# Nanobody variants against a Gag P30 core shell protein

The target, from a core shell protein Gag P30 domain-containing protein of Hirundo rustica rustica, has the sequence: MGSLLEDPLGVAERLDQFLGPSIYTWDELQAILNILFTAEERNMIRRAGMRIWDSQHAQGPLADTKWPLQDPNWNHQQQDHRINMQDLRGIIVQGIREAVPRGQNINKAFNERQKKEETPTD

The starting nanobody (VHH) has the sequence: EVQLVESGGGLVQAGGSLRLSCAASGFTVSDYAMGWYRQAPGKQRVVVASINTIGTTRYANSVKGRFTISRDNAKNTVYLQMNSLKPEDTAVYYCARAYFDGGTIELSWGQGTQVTVSS

Folding the sequences together gives this model.
């Protein structure tokens, strides 16, 4: 999957490809995040993703309605639950992209160019 | 057991200030979206301010620039600083916690604290 700090855009891309077109529940997405990231990384991802959601939806629901800290018990049988599960996935992917503050990425962007030459092609 | 206990209400002259407190027990305030609601006599309870788990705040237009929601995680307490108070702010103020039950958002409430603003 690669390092979040060194290649956040690549990690986001690979996760999105791994998940494919399926709809995942809150607990399934949390389990995947627990496998892939440390607790500190998950906190960085959540804070970034929620901040972006809230900025994009000033008149709509807050990100807490899309990424609660406790299992909301959403299920596939209800459309509004499926929408929430899809929105959560989008928040996670966007949070991965933006988890590392921009000012800290300058040296890591240089290291990312070197790593990109070593990664397999699609 | 989840409990929310509001305090700090009272009688104040227009233009004055009050600070409301909401002491929470049975849960950690930073784990939930928290809010302040108010209910004027004969009216429905409406949101005036909210703060979410990452610190994003929102305010009703009628209170923007005058009210500030905050929290102190060490004290497990949510505050509402109310400045430049107007008679229209007279209401019972309630602290609320938002949580999910069966996929639906529910609210836990305190008993409320009366704020009365005299002209």

The site combines a target helix carrying Arg46, Arg47, Met50, Arg51 and Asp54 with the stretch that follows, from His57 through Asp64 to Trp74. The binder's CDR2 faces the helix and target Asp64, CDR1 lies against target Asp64, Leu69 and Gln70, and CDR3 covers target Thr65, Pro68, Pro72 and Trp74. Residues are numbered sequentially along each chain, not by an antibody scheme.

Nothing here is measured in a laboratory: the structures are computed, and each effect is judged from the predicted interface. Every mutant is made from, and compared with, the best design so far, called the template.

## CDR2 and its surroundings

N52R, in CDR2, gives a far poorer predicted binder. In the template, binder Asn52 hydrogen bonds to target Asp54 and Asp64 and rests against the latter, whereas the mutant cannot be placed on the target with confidence. Arginine complements these acids in charge, so the likely problem is its length in a space suited to a short amide.

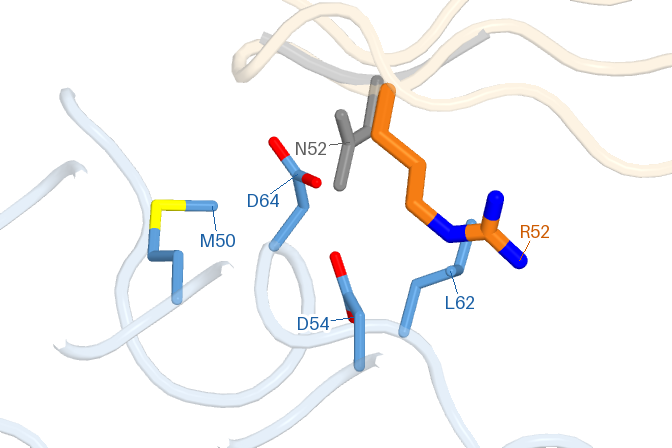
N52R beside target Met50, Asp54, Leu62 and Asp64, with the old side chain in gray, the new one in orange and target residues in blue. The close-ups each come from a single predicted structure, whose polar contacts are dashed; the text counts only contacts that most of the models share.

Combining A33I in CDR1 with D101S and L107F in CDR3 makes a poorer predicted binder. Binder Ala33 lies against target Asp64, while binder Asp101 and Leu107 make no consistent contact. The mutant has no reliable pose, and the loss cannot be assigned to any one change. The starting design remains the template.

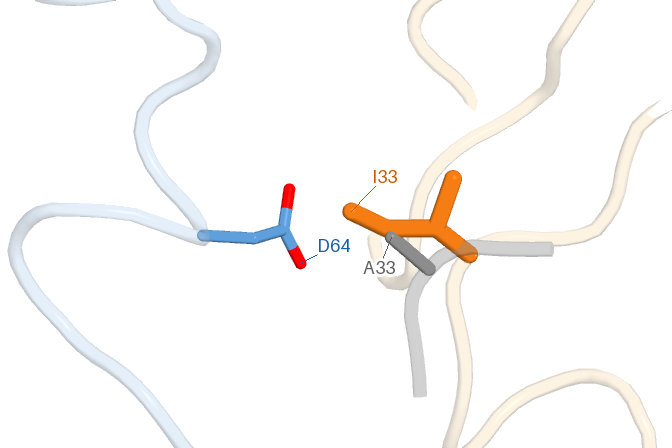
A33I beside target Asp64.

With T53S, in CDR2, the nanobody is a far better predicted binder and becomes the template. Like threonine, binder Ser53 hydrogen bonds to target Arg46 and Asp64 and keeps the backbone hydrogen bond to Asp64. It gives up threonine's packing against target Asp64 and Leu69, while binder Thr56 gains contact with target Leu62. Removing the methyl group while retaining the hydroxyl may let the loop settle more comfortably.

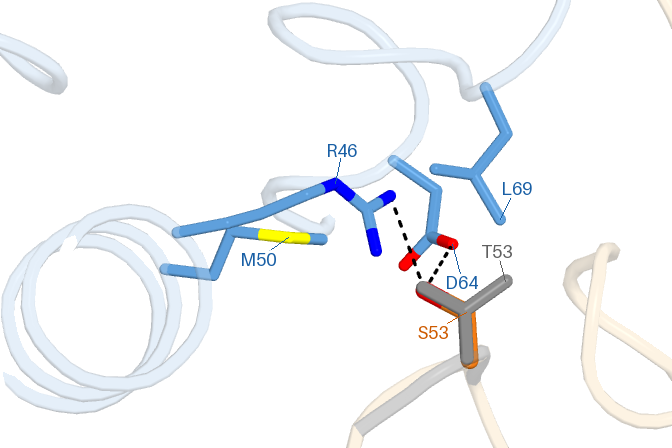
T53S among target Arg46, Met50, Asp64 and Leu69.

The CDR2 change T57I yields a better predicted binder and is carried forward. Neither threonine nor isoleucine touches the target consistently here, so the contacts do not explain the gain.

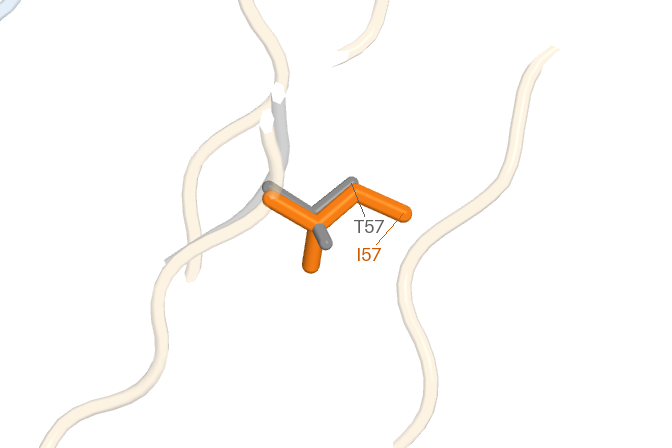
T57I, with no target residue near enough to be drawn.

A mutant carrying N52H, S53Y and F100M is a far poorer predicted binder and is set aside. It replaces binder Asn52 and Ser53, which together hydrogen bond to target Arg46, Asp54 and Asp64, as well as the CDR3 ring of Phe100, which lies on target Thr65, Pro68, Pro72 and Trp74. No dependable pose results. Crowding in CDR2 and loss of aromatic packing are both plausible, but cannot be separated.

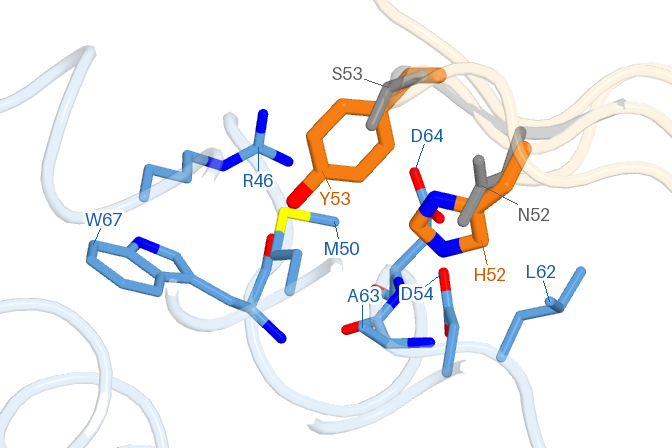
S53Y and N52H near target Arg46, Met50, Asp54, Leu62 and Asp64.

## Contacts with the target backbone

G103T, in CDR3, produces a far poorer predicted binder. The backbone of binder Gly103 hydrogen bonds to that of target Pro72, and with threonine the binder's placement becomes uncertain. Glycine permits close approach and backbone angles that a branched residue disfavors, and either may be needed here. The template keeps Gly103.

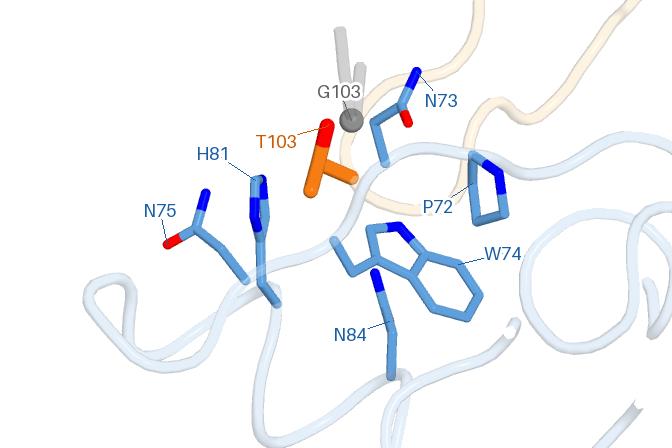
G103T near target Pro72, Asn73, Trp74 and His81.

The CDR2 mutant R58F is a far poorer predicted binder, so arginine stays. Binder Arg58 hydrogen bonds to the backbone of target Asp54, His57 and Gly60 and lies along target Ala58 and Leu62. The mutant finds no convincing pose. Phenylalanine offers a packing surface but cannot donate hydrogen bonds to backbone carbonyls, which suggests that arginine's polar end matters.

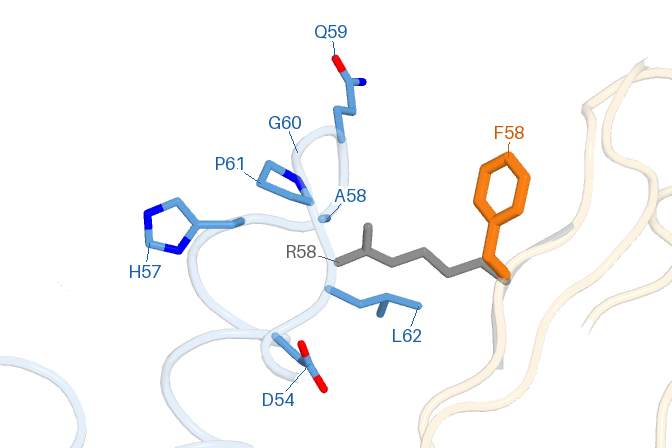
R58F beside target Asp54, His57, Ala58, Gly60 and Leu62.

## Between target Asp54 and Asp64

N52R, now made on the template containing Ser53 and Ile57, again gives a far poorer predicted binder. Binder Asn52 still links target Asp54 and Asp64 in this template and also touches target Leu62, while the arginine mutant has no trustworthy pose. The smaller neighbor at position 53 apparently does not make room for it.

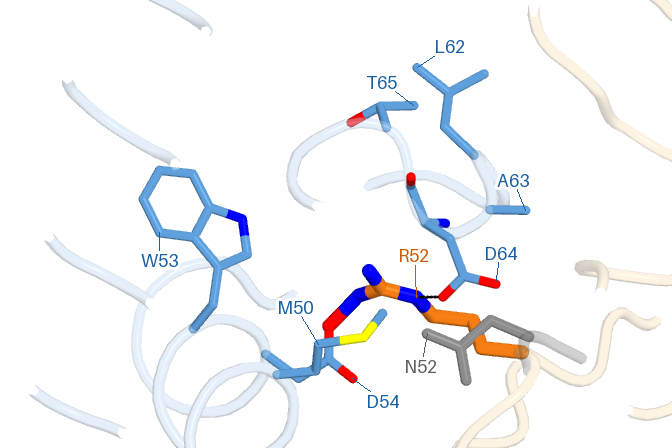
N52R among target Met50, Trp53, Asp54, Leu62 and Asp64.

Placing tyrosine there, N52Y, also makes a far poorer predicted binder, and Asn52 is retained. No well-defined complex is predicted. Tyrosine can hydrogen bond, but its hydroxyl sits beyond a rigid ring, probably too far out to reproduce asparagine's link between the target aspartates.

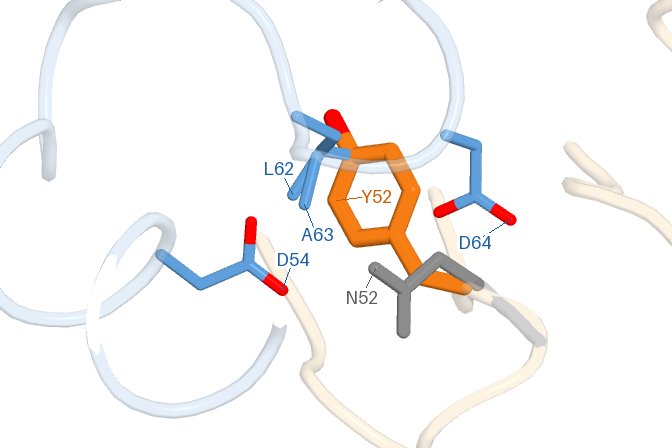
N52Y beside target Asp54, Leu62, Ala63 and Asp64.

## CDR3 and the adjoining CDR1

I105L, in CDR3, results in a better predicted binder and joins the template. Binder Ile105 rests on target Thr65, whereas leucine only grazes it. Added contact therefore does not account for the gain, although moving the branch point away from the backbone may ease the loop's conformation.

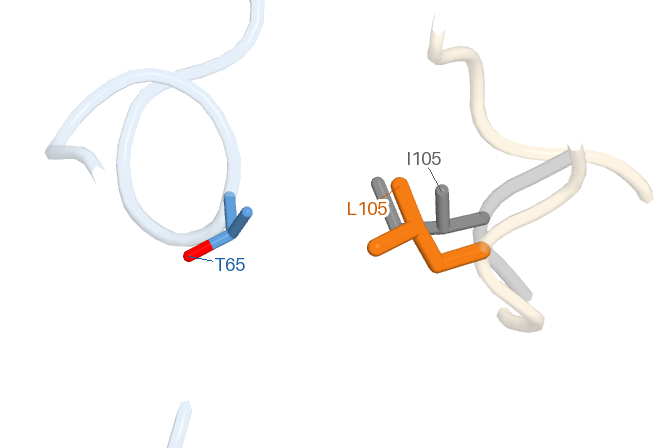
I105L beside target Thr65.

Together, A33I, D101S and E106K give a better predicted binder, and all three are carried forward. Binder Ile33 keeps alanine's contact with target Asp64 and also reaches target Leu62, a reasonable hydrophobic pairing. Binder positions 101 and 106 make no consistent contact before or after, though their changes make CDR3 less negative. No single change can be credited. A33I and D101S also appear in the poorer mutant with L107F, so the difference may lie in the third change or in the updated template.

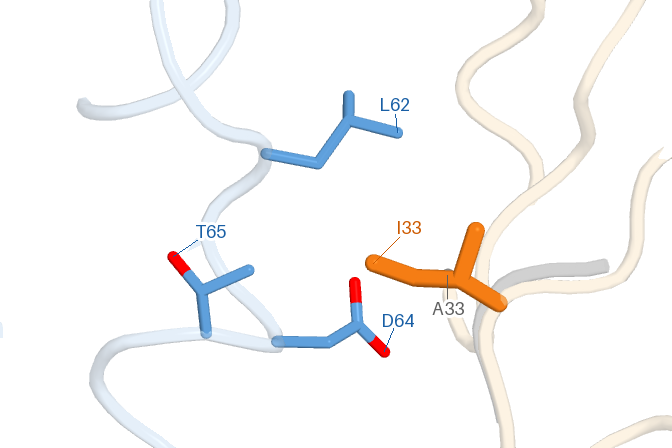
A33I near target Leu62, Asp64 and Thr65.

G102A leaves predicted binding about the same, and the template keeps glycine. Either residue at this CDR3 position only brushes target Pro72, Asn73 and His81. The added methyl group seems to be tolerated without finding anything useful to do.

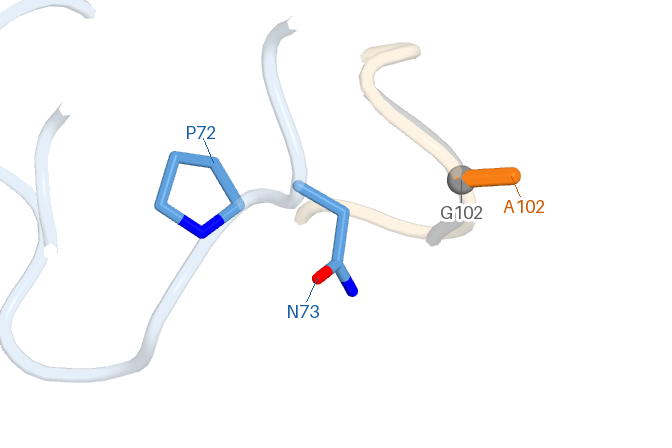
G102A beside target Pro72 and Asn73.

## CDR1 and CDR2 along the target helices

The combination of D31Y, I33H and N52F is a far poorer predicted binder and is not kept. In the template, binder Asp31 contacts target Leu69, binder Ile33 contacts target Leu62 and Asp64, and binder Asn52 links the target aspartates. With rings at all three positions, the pose is unresolved. Losing Asn52 could be enough, given the single changes there, but the CDR1 changes may contribute.

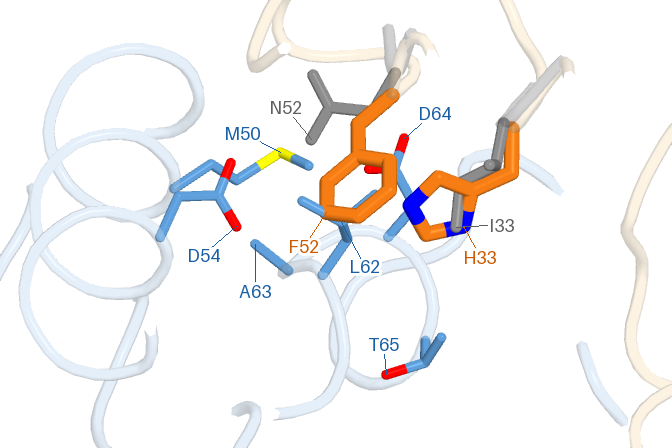
N52F and I33H near target Met50, Asp54, Leu62, Asp64 and Thr65.

I54D, in CDR2, makes the nanobody a far poorer predicted binder, and isoleucine stays. Binder Ile54 lies against target Arg47, Met50 and Arg51, whereas the new aspartate meets target Leu69 in a shifted pose. Binder Asp31 loses target Leu69, binder Ile33 loses target Leu62, and binder Asn52 loses its hydrogen bond to target Asp54. New contacts do not compensate: binder Arg58 forms a salt bridge with target Asp54, and binder Val47 and Leu105 touch target Leu62 and Thr65, respectively. Despite its positive charges, this helix patch seems to favor a nonpolar partner for the methionine and the arginines' aliphatic stems.

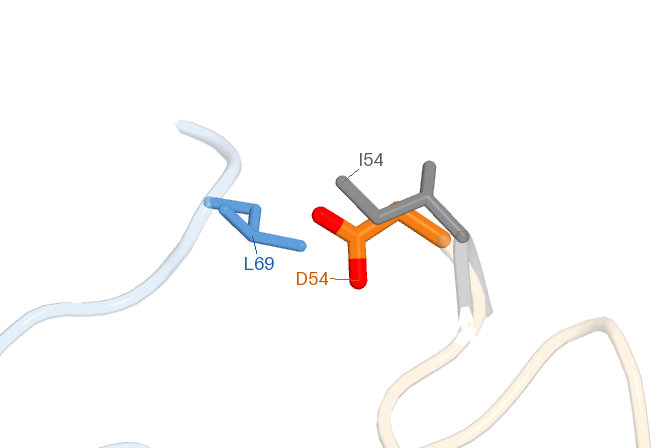
I54D shown with target Leu69.

N52L gives a far poorer predicted binder, leaving the template unchanged. Leucine is close to asparagine in size, but its side chain cannot hydrogen bond to target Asp54 or Asp64, and the mutant has no reliable placement. Excess bulk is thus unlikely to be the whole explanation at position 52, where polarity appears to matter too.

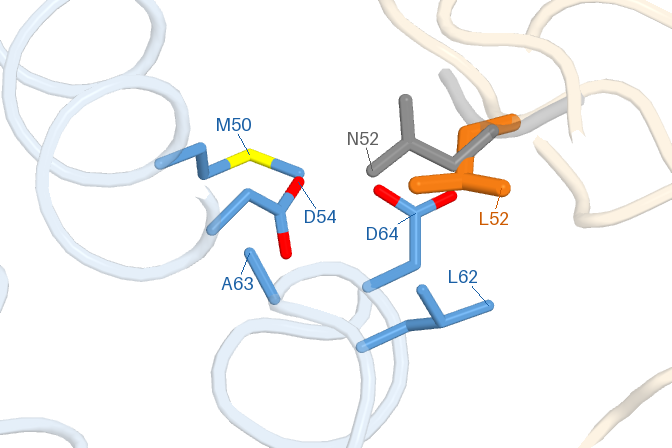
N52L among target Met50, Asp54, Leu62 and Asp64.

## The whole interface

The best design carries A33I, T53S, T57I, D101S, I105L and E106K. It is a far better predicted binder than the start, and its interface is modelled with confidence.

Its sequence is: EVQLVESGGGLVQAGGSLRLSCAASGFTVSDYIMGWYRQAPGKQRVVVASINSIGTIRYANSVKGRFTISRDNAKNTVYLQMNSLKPEDTAVYYCARAYFSGGTLKLSWGQGTQVTVSS

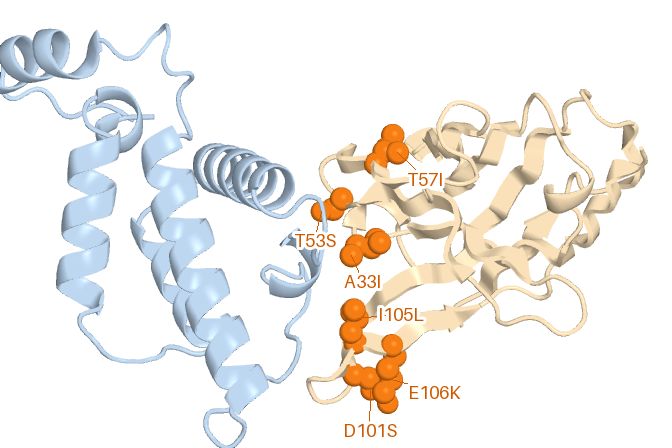
The final complex, with the target in pale blue, the binder in pale orange and side chains that differ from the start as orange spheres.

The predictions favor a binder built around compact polar side chains in CDR2: Asn52 between target Asp54 and Asp64, Ser53 between target Arg46 and Asp64, and Thr56 bonded to target Asp54. Beside them, the binder's nonpolar Ile54 covers the helix at target Met50, and its Arg58 donates hydrogen bonds to the target backbone.

In CDR1, binder Asp31 and Ile33 rest on target Leu69 and Leu62, respectively. In CDR3, aromatic Phe100 covers the patch around target Pro68 and Trp74, although none of these three is tested alone. Binder Gly103 makes backbone hydrogen bonds to target Pro72 and His81. Binder Ile57 and Leu105 are also favored, for reasons the contacts leave open.

The predictions argue against long, aromatic or nonpolar replacements for binder Asn52, threonine in place of Ser53 or Gly103, and phenylalanine in place of Arg58. They also caution against matching charges alone: arginine beside the target's aspartates and aspartate beside its arginines both give far poorer predicted binders than neutral side chains that fit.